# Substitutions in a nanobody designed against an Id-2-like protein

The target is DNA-binding protein inhibitor Id-2-like protein, possibly a single domain of it: MSHPDIDQLEVLLLFGNDSLRQGIKIHHDARPGLITAARKLHQAGLITAEDGGYLTDLGFEAAEHLSHIQGIIAAPN

The starting nanobody: QVQLQESGGGLVQAGGSLRLSCAASGSLSGDYRLTWYRQAPGKQREWVATMDSDGTTEYASSVEGRFTLSRDNAKNTVYLQMNSLKPEDTAVYYCNLFYGLRLYWGQGTQVTVSS

The predicted pose of the binder on its target:
């Protein structure tokens, strides 16, 4: 089953992995959980549009914190 | 560190079938989410199908009924059975693993469907 908080983290990580900074579009035919997650991230001010766009300054900050947490609690194989 | 390897791509005529594999190099202890995406030249990456570690699956409407996810836990491998292939299915197919608060990507496998 989809977990809305986990869906939001997945979307945030997709934006964090956009190394070319081309922006992300969550199309209307994407996985429904990602569509809902993108809307929630936009409502929280983390991305520039309901269907994606770019990380805002706050969104970038959130993605950096998530990366830091990854370093603290999970070691790469 | 998990590494992903896709295989099973190739050239096939419309109406044909292919089975893609995504094999994980490490042991997956705990929850994960494995997603197939595809990208045709000049287009945005498109969601295809997702399997969660509990076996739950979801499919994009453009592939539902034609594509089926399955897995072999002994081999740490998720399969995408693609039937009734159409030219619009032509793309590089990527597997993506969400595990341990990280995303892992394979290098992709080319699927070409000729009419």
């Amino acid at each position: 089953m989809s977990h809305p908080d986990i869906d939001q983290l997945e979307v945030l990580l997709l934006f964090g992995n956009d190394s070319l900074r081309q922006g992300i579009k969550i199309h209307h035919d994407a996985r429904p959980g990602l569509i809902t997650a993108a809307r929630k991230l936009h409502q929280a001010g983390l991305i520039t549009a309901e269907d994606g766009g770019y990380l805002t300054d706050l969104g970038f900050e959130a993605a950096e914190h998530l990366s830091h947490i990854q370093g603290i609690i999970a070691a790469p194989n | 560190q998990v590494q992903l390897q896709e295989s099973g791509g190739g050239l096939v005529q419309a109406g044909g079938s292919l089975r893609l594999s995504c094999a994980a190099s490490g042991s997956l202890s705990g929850d994960y989410r494995l997603t197939w995406y595809r990208q045709a030249p000049g287009k945005q990456r498109e969601w295809v199908a997702t399997m969660d570690s509990d076996g739950t699956t979801e499919y994009a409407s453009s592939v539902e009924g034609r594509f089926t996810l399955s897995r072999d836990n002994a081999k740490n491998t998720v399969y995408l059975q693609m039937n009734s292939l159409k030219p619009e299915d032509t793309a590089v197919y990527y597997c993506n693993l969400f595990y341990g608060l990280r995303l892992y990507w394979g290098q992709g496998t080319q699927v070409t469907v000729s009419s």

The site includes a target helix bearing Ile6, Asp7, Glu10, Leu13 and Leu14, a loop around Arg31, and the stretch from Gln70 to the C-terminus. Numbering is sequential along each chain, with no antibody scheme applied. All structures and binding effects here are computed, not measured. Each round is compared with the incumbent, the best design so far.

## The CDR loops and the target's termini

Round 1 tries p.Arg33Gln + p.Gly100Lys, and computed binding goes down. In the starting nanobody, Arg33 of CDR1 forms salt bridges with target Asp7 and Glu10, while Gly100 of CDR3 only grazes target Ala74. The variant has no reliable pose. Neutral glutamine cannot keep those salt bridges, but the lysine may also contribute.

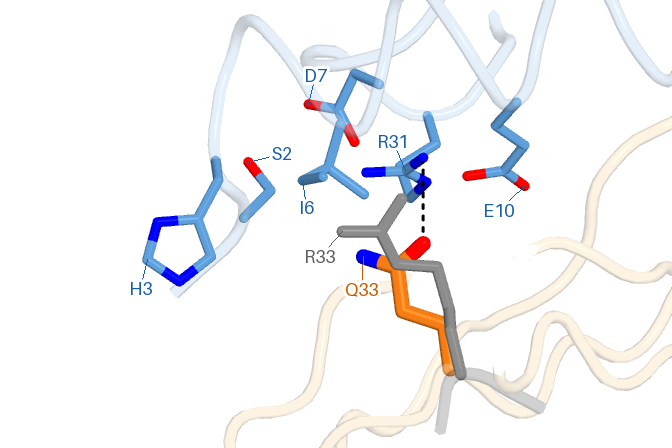
The p.Arg33Gln site with target Asp7, Glu10 and Arg31, showing the old side chain in gray, the new in orange and target residues in blue. These views use one predicted model apiece and draw its polar contacts as dashes; only those that persist from model to model count as bonds in the text.

With p.Asp52Glu + p.Tyr99Trp in round 2, computed binding goes up, and both are kept. Tyr99 has no steady contact, whereas Trp99 packs on target Pro76, and a broad aromatic ring suits proline's flat face. In CDR2, Asp52 brushes target Met1 and Glu52 finds no stable partner. Framework Gln44 gains a hydrogen bond to target His27, while Trp105 leaves target Leu14. Neither substitution can be credited alone.

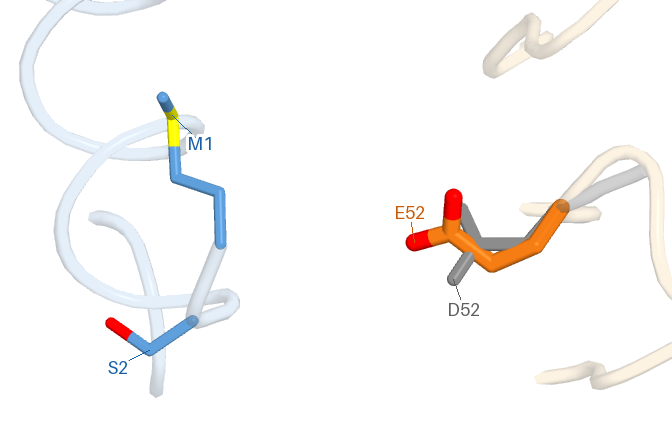
The p.Asp52Glu site beside target Met1 and Ser2.

Round 3, p.Thr35Val + p.Leu101Val, sends computed binding down. Either residue at 35 only skims target Glu10, and either at 101 keeps a backbone hydrogen bond to target Gln70. Nanobody Trp105 regains target Leu14 as Gln44 stops packing on target His27. These contacts do not clearly explain the loss.

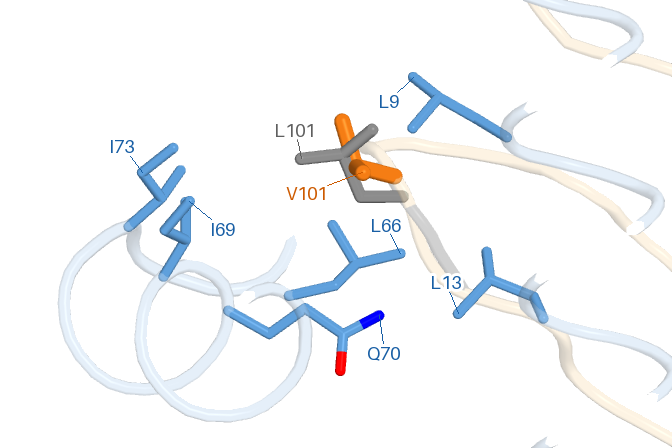
The p.Leu101Val site among target Leu9, Leu13, Ile69 and Gln70.

Computed binding goes down sharply in round 4, with p.Arg33Gln + p.Leu103Tyr. No dependable pose emerges. The pair removes the arginine facing target Asp7 and Glu10 along with the leucine resting on target Leu13 and Leu14, so it may disturb both the charged and the greasy parts of the helix.

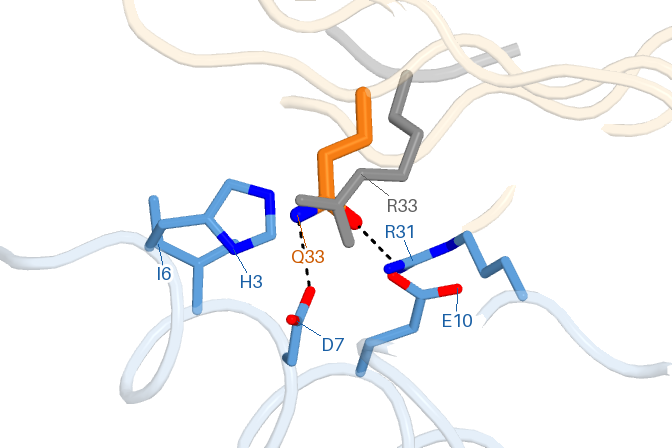
The p.Arg33Gln site facing target Ile6, Asp7 and Glu10.

Round 5 brings p.Asp31Leu + p.Gly100Leu, and computed binding holds about level. Leu31 packs on target Ile6, where the aspartate has no steady contact, and Leu100 packs on target Pro76, which the glycine only grazes. These nonpolar pairings look sensible but bring no clear gain, so the incumbent stays.

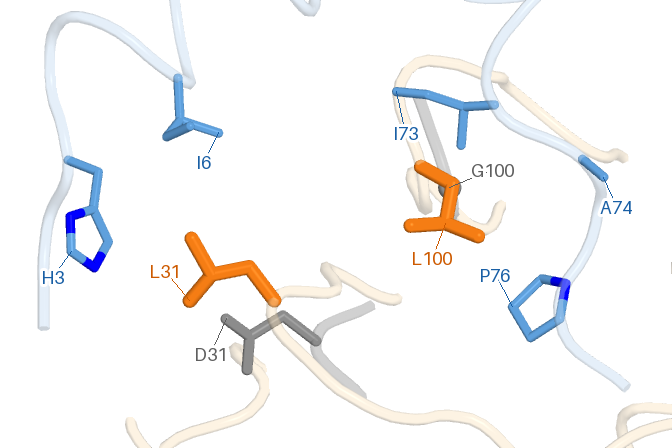
The p.Gly100Leu and p.Asp31Leu sites with target Pro76 and Ile6.

## CDR3 along the Ile6 to Leu14 helix

For p.Phe98Trp + p.Leu101Tyr in round 6, computed binding goes far down. The incumbent's Phe98 lies against target Ile6, Glu10 and Leu13, and its Leu101 backbone bonds to target Gln70. Both replacements are bulkier, so crowding is plausible, but the pose is too uncertain to show it.

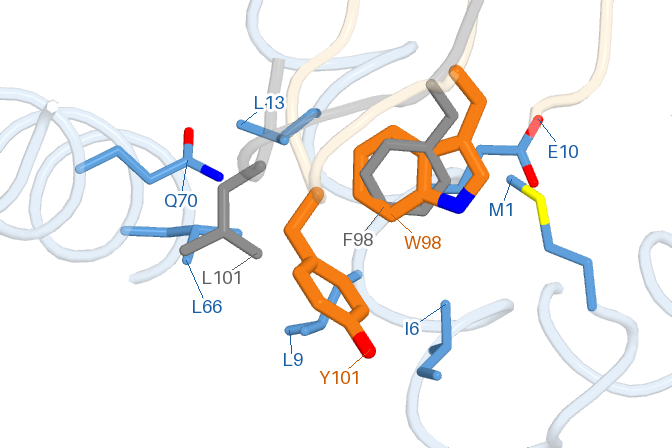
The p.Phe98Trp and p.Leu101Tyr sites near target Ile6, Glu10, Leu13 and Gln70.

Round 7 tests p.Arg102Leu + p.Leu103Tyr: computed binding goes down steeply, again without a trustworthy pose. Arg102 packs on target Gln70 and hydrogen-bonds to its backbone, a bond leucine's side chain cannot make. Tyrosine may fit poorly against target Leu13 and Leu14, though both of its appearances come with another change.

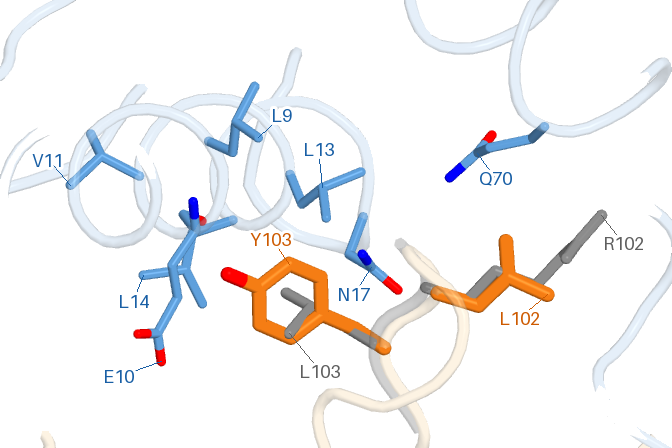
The p.Leu103Tyr and p.Arg102Leu sites, laid onto the incumbent's pose, with target Leu13, Leu14 and Gln70.

In round 8, p.Asp31Ile + p.Phe98Leu makes computed binding go up, giving a new incumbent. Ile31 lightly touches target Ile6, and Leu98 keeps only Glu10 of the phenylalanine's target partners. Nanobody Arg33 now packs on target Ile6 instead of target Arg31. A smaller residue at 98 may let the loops settle differently, but the pair is not separated.

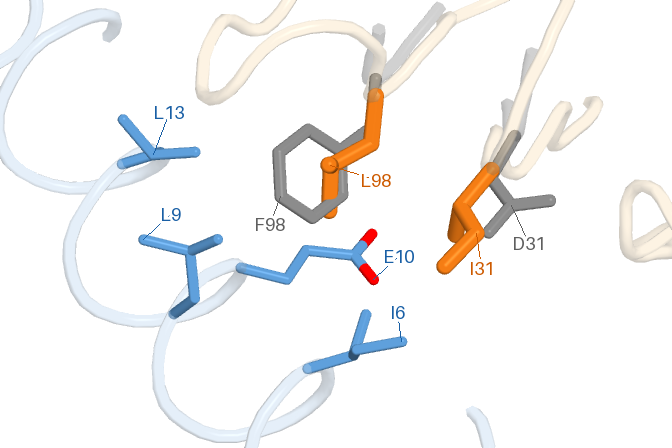
The p.Phe98Leu and p.Asp31Ile sites along target Ile6, Leu9, Glu10 and Leu13.

Round 9 pairs p.Gly100Ala + p.Leu103Gly, and computed binding goes down heavily. Ala100 packs on target Pro76 and framework Tyr37 gains a hydrogen bond to target Glu10, but Gly103 has no side chain to cover target Leu13 and Leu14. Uncovering that hydrophobic patch is the likelier cost.

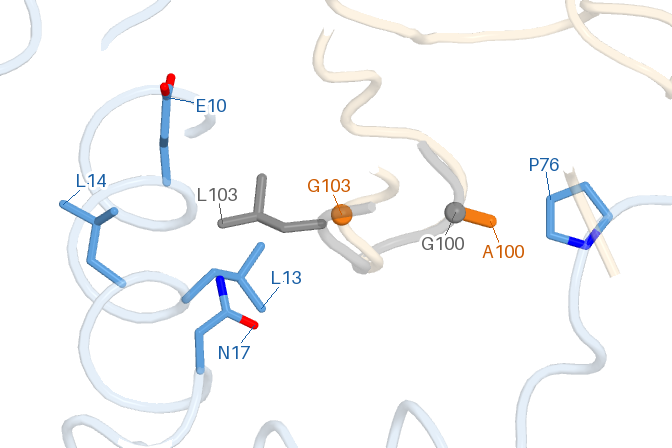
The p.Leu103Gly and p.Gly100Ala sites with target Leu13, Leu14 and Pro76.

After p.Gly100Leu + p.Leu103Ile in round 10, computed binding goes up, and both carry forward. Leu100 packs on target Pro76, while Ile103 keeps target Leu13 but releases Leu14. Nanobody Ile31 settles onto target Ile6, Arg33 and Asp54 gain hydrogen bonds to target His3, and Glu46 no longer sits close to the like-charged target Asp29. Leu100 is also part of the level result in round 5, so the gain may depend on Ile103 or on the changed background.

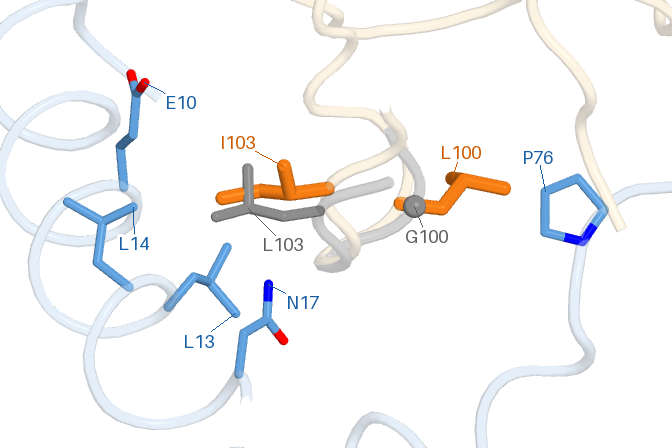
The p.Leu103Ile and p.Gly100Leu sites beside target Leu13, Leu14 and Pro76.

## Around target Gln70 and Arg31

Round 11 is p.Leu101Val + p.Arg102Ser, and computed binding goes down a long way. In this incumbent, Leu101 packs on target Leu9 and Ile69, while Arg102 bonds to the backbone of target Gln70 and Ile73 and packs on Gln70 and Ala75. The shorter Val101 keeps its backbone bond but loses target Leu9, and Ser102 only brushes the target. Nanobody Val2, Trp99 and Leu100 all lose target Pro76.

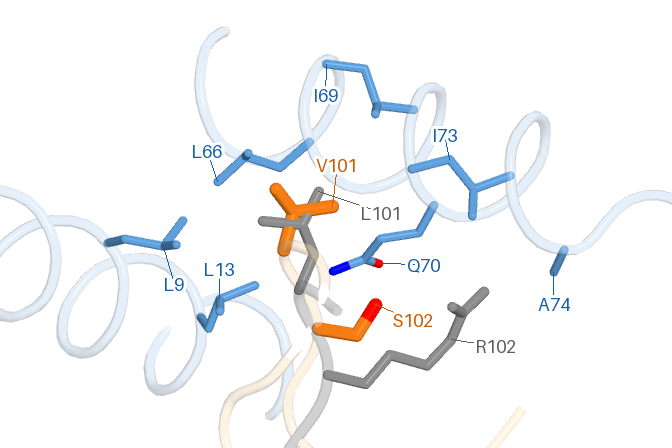
The p.Leu101Val and p.Arg102Ser sites with target Leu9, Ile69, Gln70 and Ile73.

Computed binding also goes far down with round 12's p.Glu58Leu + p.Arg102Ser. Leu58 in CDR2 still packs on target Arg31 but cannot form the glutamate's salt bridge. Ser102 again lacks the arginine's hydrogen bonds, and the same packing on target Pro76 disappears. The repeat suggests that Arg102 helps hold the target's tail against the nanobody.

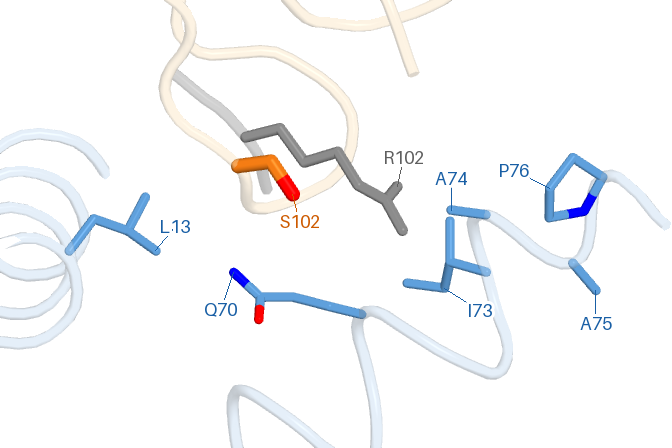
The p.Arg102Ser site near target Gln70, Ile73, Ala75 and Pro76.

Under p.Glu52Val + p.Glu58Tyr in round 13, computed binding goes down markedly, and no pose can be trusted. The incumbent's Glu52 packs on target His3, and its Glu58 pairs with target Arg31. Losing that salt bridge would fit both this round and round 12, although neither isolates it.

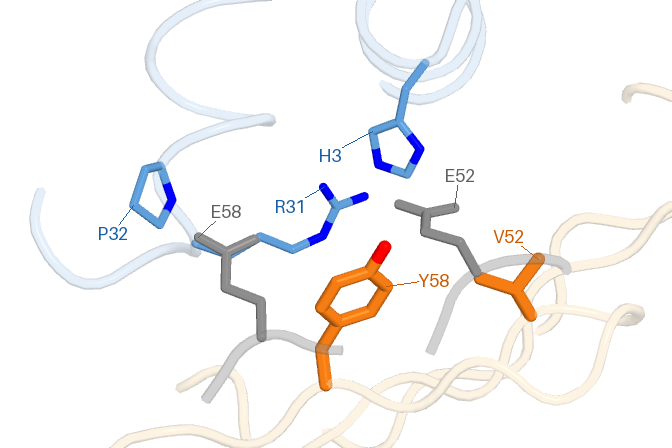
The p.Glu58Tyr and p.Glu52Val sites with target Arg31, Pro32 and His3.

## CDR1 and CDR3 on the two helices

Round 14 introduces p.Gly26Arg + p.Leu101Gly; computed binding goes down by a wide margin. Gly26 grazes target Asn77, and Arg26 finds no lasting partner. Gly101 makes backbone bonds to target Ser67 and Gln70 but gives up the packing on Leu9 and Ile69. The pose shifts and target Pro76 loses its packing partners, suggesting that the leucine helps position the loop.

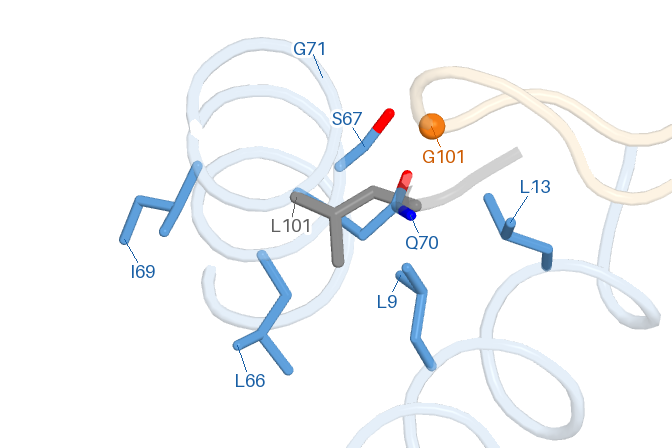
The p.Leu101Gly site among target Leu9, Ser67, Ile69 and Gln70.

With p.Arg33Tyr + p.Tyr104Val, round 15 sees computed binding go down sharply. Tyr33 packs on target His3, Ile6, Asp7 and Arg31 and hydrogen-bonds to Asp7, but the salt bridges to Asp7 and Glu10 are gone. Val104 loses the tyrosine's faint touch on target Pro76. Broad packing apparently does not replace the charge at 33, though the valine may share the cost.

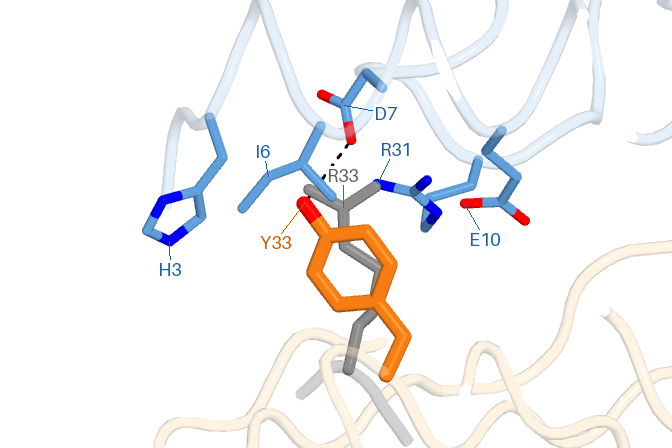
The p.Arg33Tyr site against target His3, Ile6, Asp7, Glu10 and Arg31.

Round 16 substitutes p.Leu101Lys + p.Arg102Lys, and computed binding goes far down. Lys101 packs on target Ser67 instead of the nonpolar Leu9 and Ile69. Lys102 only skims target Leu13, and the packing on target Pro76 is lost. Lysine keeps the charge but not the backbone hydrogen bonds, which hints that arginine's forked guanidinium group matters here.

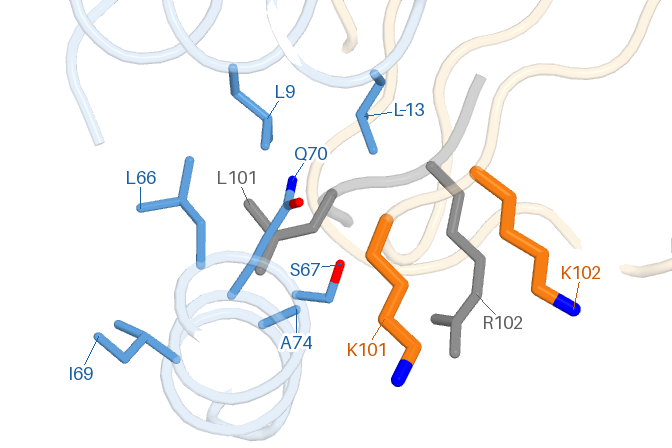
The p.Leu101Lys and p.Arg102Lys sites with target Leu9, Leu13, Ser67 and Gln70.

## What this target wants

The best design is the incumbent from round 10, carrying p.Asp31Ile + p.Asp52Glu + p.Phe98Leu + p.Tyr99Trp + p.Gly100Leu + p.Leu103Ile. Its computed binding is far above the start's, and its interface is predicted with confidence.

Its sequence: QVQLQESGGGLVQAGGSLRLSCAASGSLSGIYRLTWYRQAPGKQREWVATMESDGTTEYASSVEGRFTLSRDNAKNTVYLQMNSLKPEDTAVYYCNLLWLLRIYWGQGTQVTVSS

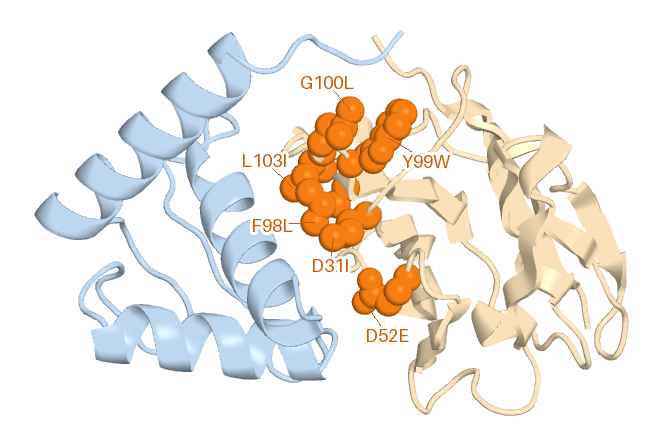
The whole final complex, with the target pale blue, the nanobody pale orange and side chains that differ from the start as orange spheres.

Substitutions come in pairs throughout, so preferences at single positions are inferences. The predictions favor complementary charges at two places: nanobody Arg33 against target Asp7 and Glu10, and nanobody Glu58 against target Arg31. They also favor arginine at 102, reaching the backbone of target Gln70 and Ile73.

For packing, they favor medium aliphatic side chains: Ile31 on target Ile6, Leu98 on target Glu10 and Leu13, Leu101 on target Leu9 and Ile69, and Ile103 on target Leu13. Nonpolar Trp99 and Leu100 cover target Pro76.

The predictions argue against neutralizing 33 or 58, replacing Arg102 even with lysine, shortening or charging 101, and putting glycine at 103. Tryptophan at 98 and tyrosine at 101 or 103 also look best avoided, though those variants give no reliable pose to show why.